The starting design was a 122-residue nanobody modelled against a YchJ family protein from Actinomycetes, possibly a single domain of it. None of these binders was made or assayed; all structures and binding effects are predictions.

Target: SPTTKALYRERISAFVVGDAGYLLRTWHPATRPARLDVEGTADGPRWTGLEILTTTGGSAFHAEGTVAFRAHYTTADGPGVQEEHSRFLRHEGLWVYHSAL

Starting nanobody, numbered sequentially along the chain: QVQLQESGGGLVQAGGSLRLSCAVSGSSFSINPMDWYRQAPGKQRELVASLIQGPFTYYADSVKGRFTITRDNAKNTVYLQMNSLKPEDTAVYYCHARATSYYDVDYSYDYWGQGTQVTVSS

Predicted structure:
């Protein structure tokens, strides 16, 4: 992907369709989970919305990028919000997800 | 260094609820993933729930639909909401994080809390 914002959107789509291979290939080796089971997401909170709040860096001229987002969900206990500030780095010339800030 | 401190355990009747908290402190800038594990007496420690990336989570089959992992970034705290508790949920619950420093991006380290006891009576 050419930018971290584009990569973020592609990774969200991969989670939705259960493409664990793509997620692992776009994950920095130092932070990549040993296993990734995307089937469990169907039995967790029901996600109802996703908004990108801010981005920094992440263009062709940057070595780092961040994406801050808000995910809305529902459970038996009512609605909730999950926020993350995601860090992306170049690894072997390509953008990858590194970690939550 | 990252420190993890669990709280919220205790004794509860079957069918009841508890909310566990894991407070995160220290000088780490990146923490990912955050997990809850549990260990019953004489059993191996098992993964219960994981906050993998953003909205994406994992749950063990034995807790799906009953447990929810969430994060409050303002408080640097991860929660495990446990509903419809069963005697089989009795265990010491441990918070786990995999963290890296902001400047040392090629390495990560595992951190564990000391655990909090959850006892579910029939």
């Amino acid at each position: 992907s050419p930018t971290t914002k584009a990569l973020y959107r592609e990774r969200i789509s991969a989670f939705v369709v259960g493409d664990a291979g793509y997620l692992l290939r776009t994950w920095h080796p130092a932070t990549r989970p040993a296993r990734l089971d995307v089937e469990g997401t169907a039995d967790g909170p029901r996600w109802t919305g996703l908004e990108i709040l801010t981005t920094t860096g992440g263009s062709a001229f940057h070595a780092e990028g961040t994406v801050a987002f808000r995910a809305h969900y529902t459970t038996a206990d009512g609605p909730g919000v999950q926020e993350e500030h995601s860090r992306f780095l170049r690894h072997e010339g390509l953008w990858v997800y590194h970690s939550a800030l | 260094q990252v420190q993890l401190q669990e709280s919220g355990g205790g004794l509860v009747q079957a069918g009841g609820s508890l909310r566990l908290s894991c407070a995160v402190s220290g000088s780490s800038f990146s923490i990912n993933p955050m997990d809850w594990y549990r260990q019953a007496p004489g059993k191996q420690r098992e993964l219960v729930a994981s906050l993998i990336q953003g909205p994406f989570t994992y749950y063990a089959d034995s807790v799906k639909g009953r447990f929810t992992i969430t994060r409050d970034n303002a408080k640097n705290t991860v929660y495990l909401q446990m509903n419809s508790l069963k005697p089989e949920d009795t265990a010491v619950y441990y918070c786990h994080a995999r963290a890296t420093s902001y400047y040392d991006v090629d390495y990560s380290y595992d951190y564990w809390g000391q655990g909090t006891q959850v006892t579910v009576s029939s």

The nanobody's CDR2 loop lay against a largely aromatic patch that included target Phe15, Trp27, Trp47 and Phe69. CDR1 and CDR3 formed backbone hydrogen bonds to target Arg87, His98 and Ala100, and framework residues added contacts. Each swap below was made in the nanobody.

## Variant 1

The swaps were isoleucine 31 to proline, proline 55 to isoleucine and serine 108 to arginine. Ile31 had hydrogen-bonded to target Ala100 and Ser108 to target Ala30, while Pro55 lay against target Trp47, Phe69 and Ala71.

Computed binding was essentially unchanged, and the starting design remained the running best. The pose shifted, placing Ile55 against target Trp47, Tyr73 and Gln82. Pro31 lost the backbone bond, but new contacts elsewhere may have compensated.

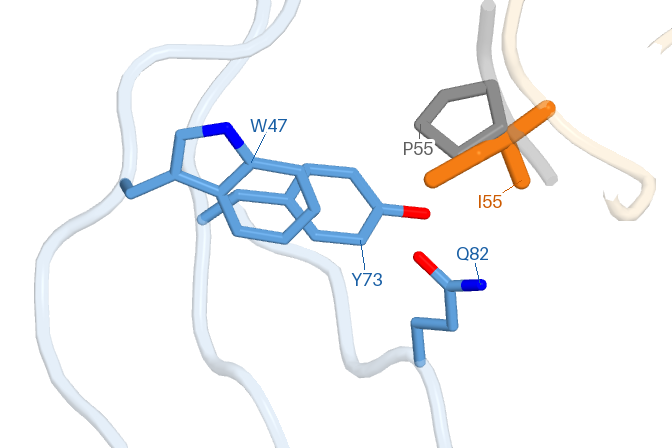
Proline 55 to isoleucine near target Trp47, Tyr73 and Gln82, with the old binder overlaid on the new pose (old side chain gray, new orange, target blue). In every panel, a dashed line is a polar contact in that particular model; the text counts only contacts that most of the models share.

## Variant 2

This variant changed threonine 100 to aspartate, serine 101 to threonine and serine 108 to glycine. The old residues had, respectively, rested on target His98, grazed target Arg87 and bonded to target Ala30.

The combination was expected to hurt. No reliable pose emerged, so contacts could not explain why.

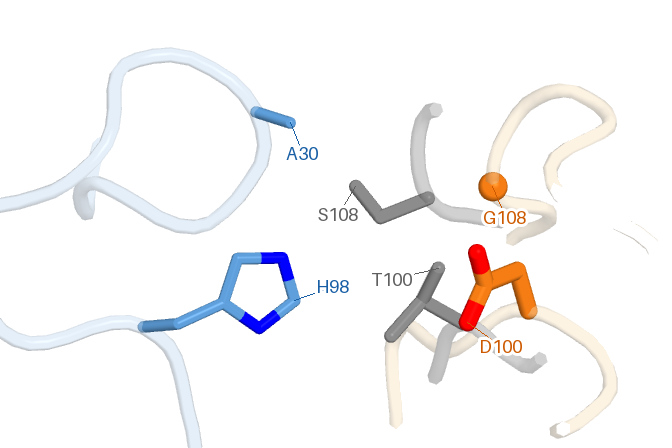
Threonine 100 to aspartate and serine 108 to glycine, overlaid on the earlier pose near target Ala30 and His98.

## Variant 3

Next came glycine 54 to proline, serine 101 to glutamate and serine 108 to proline. Gly54 had offered a backbone hydrogen bond to target Glu84; the serines were as described above.

Computed binding went up, making this the running best. Pro54 nestled against target Trp47, Phe69, Gln82 and Glu84, Pro108 rested on target Ala30, and Glu101 made no lasting contact. Covering aromatic surface that glycine left bare plausibly contributed.

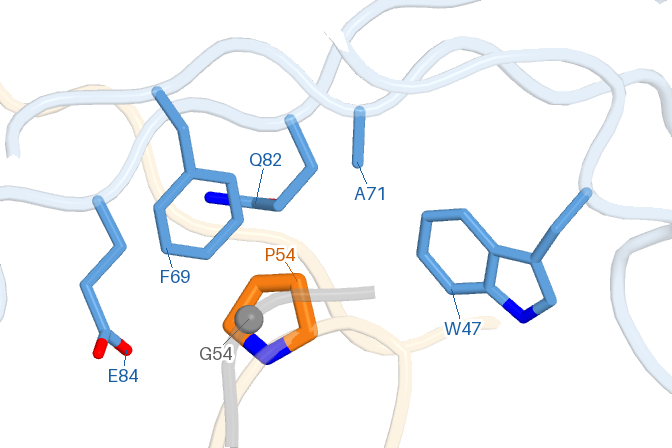
Glycine 54 to proline among target Trp47, Phe69, Gln82 and Glu84.

## Variant 4

The swaps were proline 54 to glycine, proline 55 to isoleucine and tyrosine 103 to aspartate. Both prolines had touched target Trp47, and Pro55 also target Phe15; Tyr103 had no stable partner.

The result was predicted to be severely damaging. Gly54 only brushed its neighbours, and Ile55 kept Trp47 alone, suggesting that the aromatic patch was underfilled.

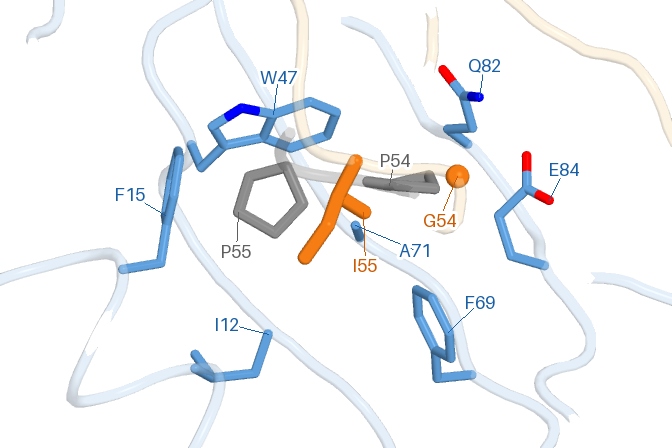
Proline 54 to glycine and proline 55 to isoleucine near target Phe15, Trp47 and Phe69.

## Variant 5

This variant combined proline 54 to isoleucine, phenylalanine 56 to tyrosine, tyrosine 102 to leucine and valine 105 to proline. Pro54 had lain against target Trp47 and Phe69, and Phe56 against target Phe15, Leu23 and Leu36. Tyr102 had bonded to target Glu64 and Arg87, and Val105 had touched target Leu89 and His98.

These swaps were expected to enhance affinity and became part of the running best. Ile54 kept the aromatic contacts and added a backbone bond to target Glu84, probably helped by having the amide hydrogen that proline lacks. Tyr56 and Pro105 kept their predecessors' partners, while Leu102 held Arg87 but lost Glu64.

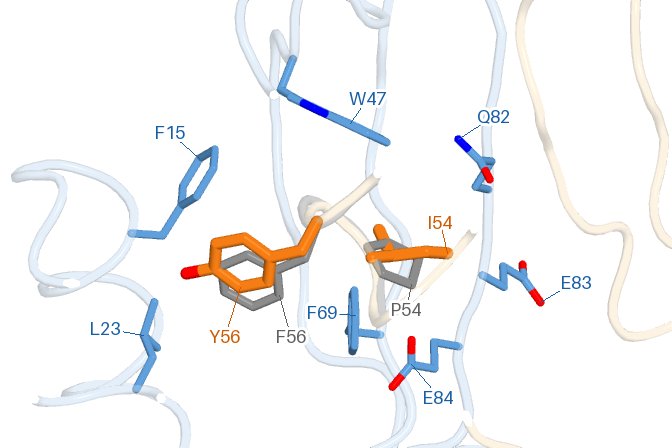
Proline 54 to isoleucine and phenylalanine 56 to tyrosine near target Phe15, Trp47, Phe69 and Glu84.

## Variant 6

The changes were isoleucine 54 to proline, tyrosine 56 to phenylalanine and proline 108 to alanine. Ile54 had bonded to target Glu84, Tyr56 had lain by target Phe15, and Pro108 had covered target Ala30.

Computed binding went down. Phe56 stayed well seated, but Pro54 lacked the backbone bond and Ala108 scarcely reached Ala30. Either loss could have mattered.

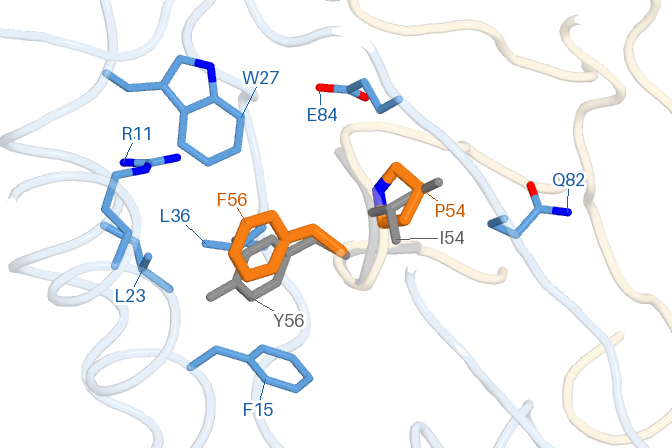
Isoleucine 54 to proline and tyrosine 56 to phenylalanine near target Phe15, Trp27 and Glu84.

## Variant 7

Here the swaps were phenylalanine 29 to tyrosine, proline 33 to alanine and tyrosine 56 to phenylalanine. Phe29 had grazed target Leu101, Pro33 had no regular contact, and Tyr56 had touched target Phe15, Leu23 and Leu36.

The set was predicted to be advantageous and became the running best. Phe56 kept the same partners, and neither Tyr29 nor Ala33 engaged the target steadily. Nanobody Gln53 regained a hydrogen bond to target Glu84, but other contacts disappeared, leaving the gain largely unexplained.

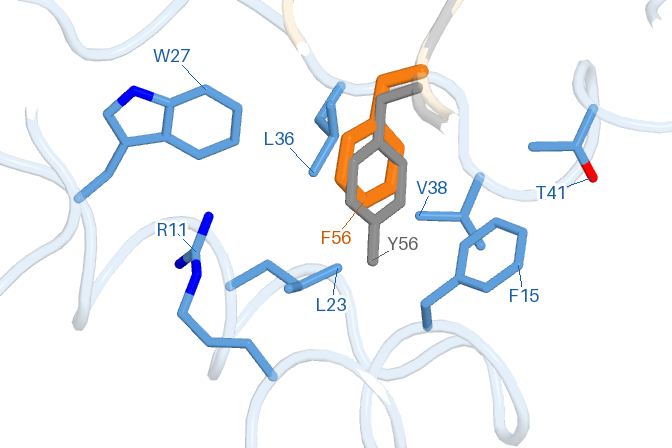
Tyrosine 56 to phenylalanine beside target Phe15, Leu23 and Leu36.

## Variant 8

This variant changed serine 30 to threonine, isoleucine 31 to valine and proline 108 to serine. Ser30 had bonded to target Ser99 and Ile31 to target Ala100, while Pro108 rested on target Ala30.

Affinity was expected to fall. Both CDR1 bonds survived, so the looser contact of Ser108 or the loss of nanobody Gln53's bond to target Glu84 seemed likelier causes.

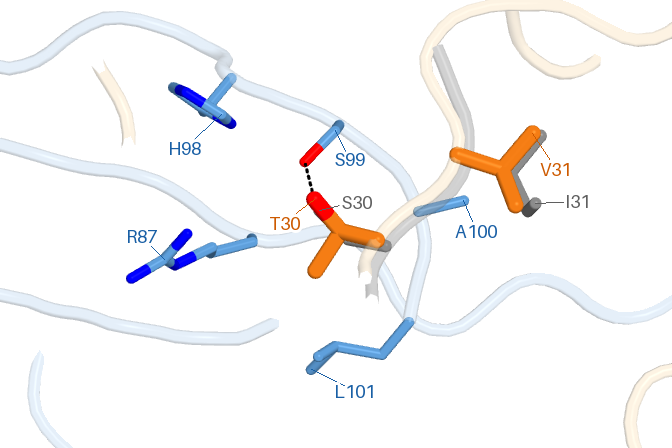
Serine 30 to threonine and isoleucine 31 to valine beside target Ser99, Ala100 and Leu101.

## Variant 9

The swaps were isoleucine 54 to asparagine, proline 55 to leucine and aspartate 106 to glycine. Ile54 had touched target Trp47, Phe69 and Gln82, and Pro55 target Phe15 and Trp47; Asp106 had skimmed target His28 and Ala30.

Computed binding dropped sharply. Asn54 bonded to the backbone of target Glu83 instead, and Leu55 lost Phe15. A polar amide was probably a poor match for the aromatic surface.

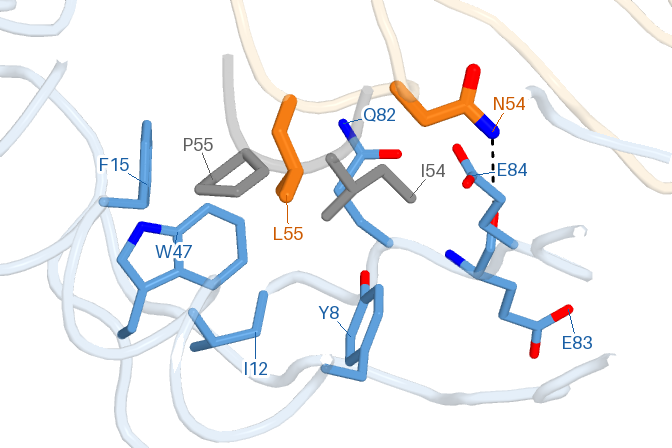
Isoleucine 54 to asparagine and proline 55 to leucine near target Phe15, Trp47 and Glu83.

## Variant 10

Next were alanine 33 to asparagine, isoleucine 54 to glycine and proline 108 to alanine. Ala33 had no steady partner, Ile54 had covered target Trp47 and Phe69, and Pro108 target Ala30.

This was expected to hurt considerably. Gly54 retained the backbone bond to target Glu84 but no side-chain contact, and Ala108 only grazed Ala30. The bond apparently could not make up for the lost nonpolar contact.

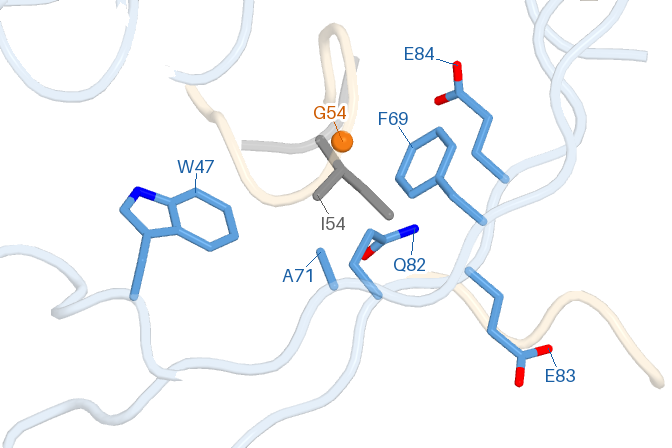
Isoleucine 54 to glycine near target Trp47, Phe69 and Glu84.

## Variant 11

This variant carried tyrosine 29 to aspartate, threonine 100 to arginine and proline 105 to serine. Tyr29 had made no consistent contact; Thr100 and Pro105 had both touched target His98, and Pro105 also target Leu89.

The swaps were predicted to be highly damaging. The complex could not be placed with confidence, so the cause remained open.

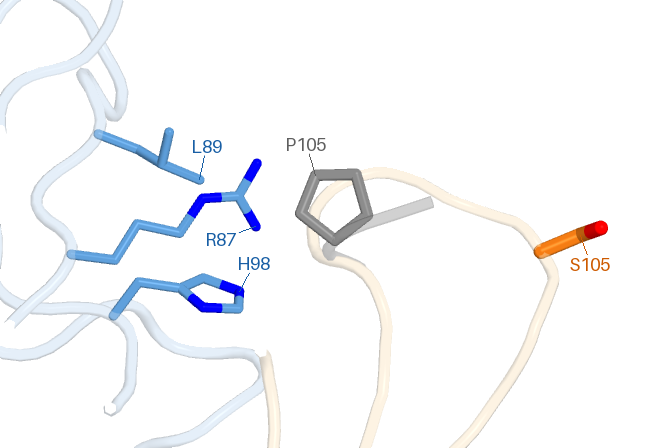
Proline 105 to serine, overlaid on the earlier pose near target Arg87, Leu89 and His98.

## Variant 12

The changes were isoleucine 54 to valine, phenylalanine 56 to arginine and leucine 102 to threonine. Ile54 had reached target Trp47, Phe56 had lain among target Phe15, Leu23 and Leu36, and Leu102 had bonded to target Arg87.

Affinity was expected to decline steeply. Thr102 kept its backbone bond, but Val54 lost Trp47, and Arg56 left both leucines and bonded to the backbone of target Val38. A charged group likely suited this oily site poorly.

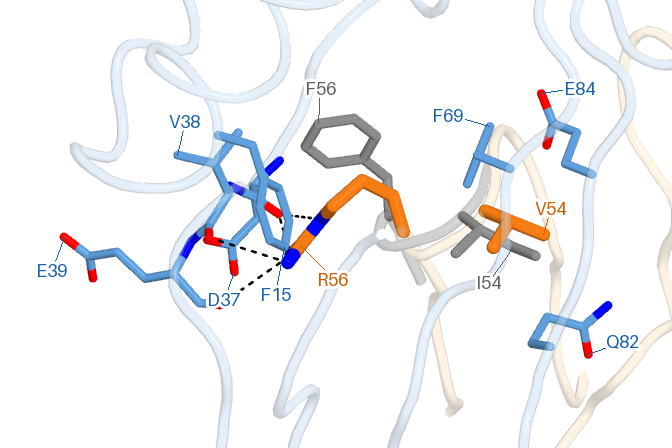
Isoleucine 54 to valine and phenylalanine 56 to arginine near target Phe15, Val38 and Phe69.

## Variant 13

The swaps were glutamine 53 to asparagine, phenylalanine 56 to tyrosine and proline 108 to leucine. Gln53 had bonded to target Arg11 and Glu84 while touching target Trp27 and Tyr97. Phe56 had sat by target Phe15, and Pro108 on target Ala30.

Computed binding went far down. Tyr56 kept its partners, but the pose shifted, Leu108 moved to target Thr31, and Asn53 held only Glu84. One methylene shorter, asparagine perhaps could not span the site.

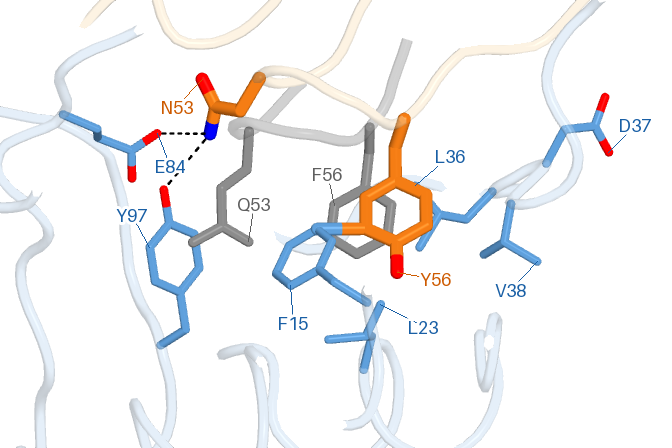
Phenylalanine 56 to tyrosine and glutamine 53 to asparagine near target Phe15, Glu84 and Tyr97.

## Variant 14

This variant changed serine 30 to tyrosine, asparagine 32 to aspartate and isoleucine 52 to phenylalanine. Ser30 had bonded to target Ser99, Asn32 had touched target Thr31, and Ile52 target Trp27 and Pro33.

The combination was expected to hurt badly. Two bulky rings might have crowded the interface, but without a dependable pose this was conjecture.

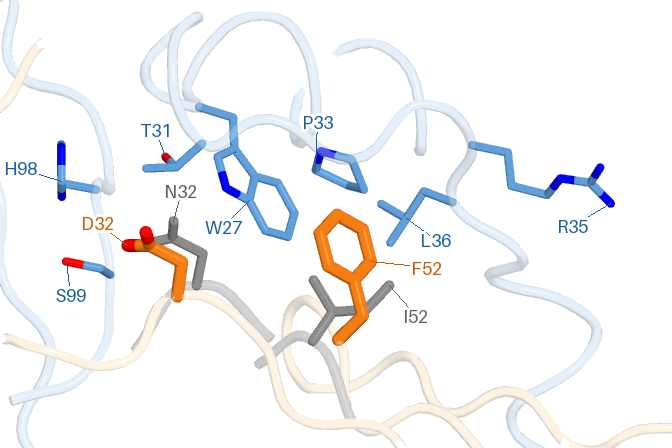
Isoleucine 52 to phenylalanine and asparagine 32 to aspartate, overlaid on the earlier pose near target Trp27, Thr31 and Pro33.

## Variant 15

Next came phenylalanine 56 to tyrosine, leucine 102 to glutamate and aspartate 106 to proline. Phe56 had touched target Phe15, Leu23 and Leu36, Leu102 had bonded to target Arg87, and Asp106 had brushed target His28 and Ala30.

A large loss of affinity was predicted. Tyr56 added target Val38, but Glu102 disengaged, and Pro106 took over the backbone bond to target His98 as nanobody Pro105 lost its contacts. This CDR3 rearrangement was the likely cost.

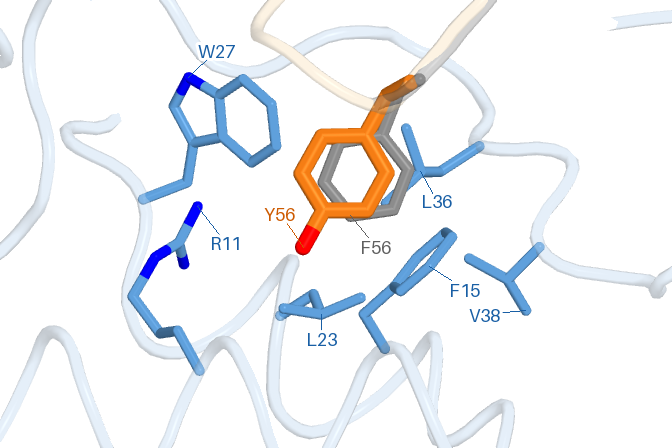
Phenylalanine 56 to tyrosine among target Phe15, Leu23, Leu36 and Val38.

## Variant 16

The swaps were isoleucine 31 to leucine, isoleucine 52 to leucine, glutamine 53 to leucine and tyrosine 59 to valine. Ile31 had bonded to target Ala100 and Gln53 to target Arg11 and Glu84; Ile52 had touched target Trp27 and Pro33, and Tyr59 target Asp43.

The set was expected to reduce affinity. Leu31 kept its bond, but Leu52 lost Trp27 and Val59 lost Asp43. Leu53 lay against target Trp27 and Tyr97 without bonding to the charged pair, which probably contributed.

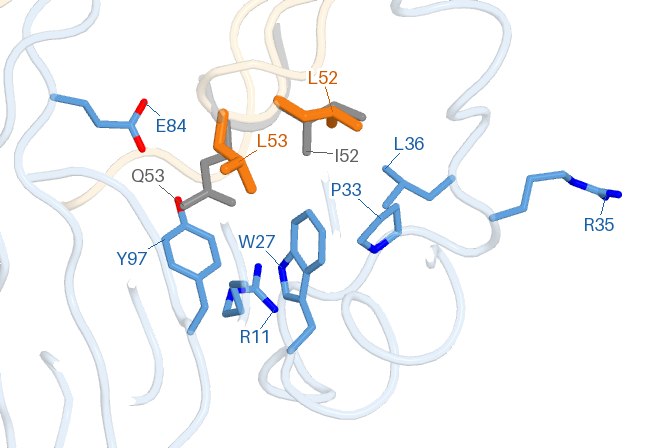
Glutamine 53 to leucine and isoleucine 52 to leucine near target Arg11, Trp27, Glu84 and Tyr97.

## Variant 17

This variant combined tyrosine 29 to valine, isoleucine 54 to histidine, proline 55 to leucine and threonine 100 to leucine. Tyr29 had no fixed partner, Ile54 and Pro55 had shared target Trp47, and Thr100 had touched target His98.

Computed binding fell markedly. No trustworthy pose was obtained from which to assign a cause.

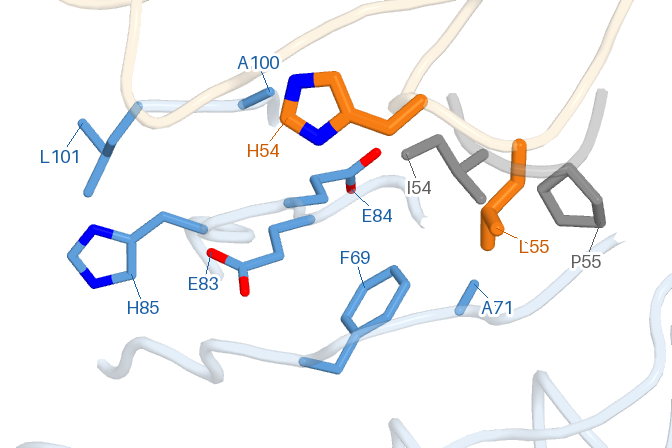
Isoleucine 54 to histidine and proline 55 to leucine, overlaid on the earlier pose near target Phe69, Ala71 and Glu84.

## Variant 18

The changes were isoleucine 54 to glycine, proline 105 to valine and proline 108 to serine. Ile54 had covered target Trp47 and Phe69, Pro105 target Leu89 and His98, and Pro108 target Ala30.

The result was predicted to be strongly damaging. Val105 preserved its contacts, whereas Gly54 kept only its backbone bond and Ser108 hardly met the target. Lost nonpolar contact was again the probable reason.

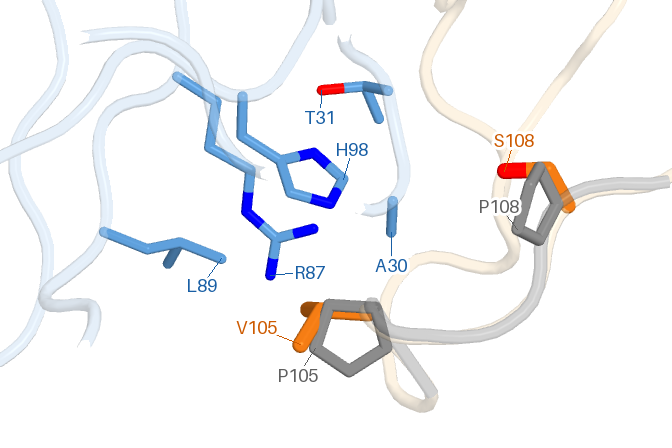
Proline 105 to valine and proline 108 to serine near target Ala30, Leu89 and His98.

## What the predictions favor

Variant 7 was the best overall, with computed binding far above the start and a moderately confident interface. It carried Tyr29, Ala33, Ile54, Glu101, Leu102, Pro105 and Pro108.

Final nanobody: QVQLQESGGGLVQAGGSLRLSCAVSGSSYSINAMDWYRQAPGKQRELVASLIQIPFTYYADSVKGRFTITRDNAKNTVYLQMNSLKPEDTAVYYCHARATELYDPDYPYDYWGQGTQVTVSS

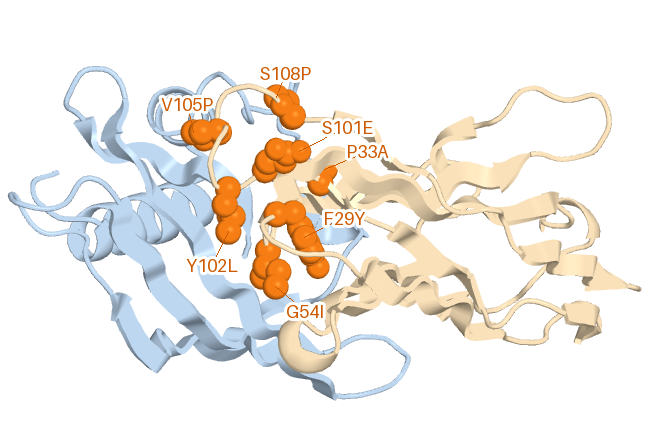
The final complex, with the target pale blue, the nanobody pale orange and side chains that differ from the start as orange spheres.

Because swaps always came in groups, each preference was an inference. CDR2 carried the core of the modelled interface. The predictions favored isoleucine at nanobody position 54, covering target Trp47 and Phe69 while its backbone bonded to target Glu84. They also favored Pro55 against target Phe15 and Trp47, an aromatic ring at 56 against target Phe15, Leu23 and Leu36, and Gln53, long and polar enough to reach target Arg11 and Glu84.

Around that core, the best design kept backbone bonds from nanobody Ile31, Leu102 and Pro105 to target Ala100, Arg87 and His98, respectively, with Pro108 resting on target Ala30. The predictions argued against glycine or polar side chains at nanobody position 54, charge at 56 or 102, a shorter or nonpolar residue at 53, and giving up the proline at 108.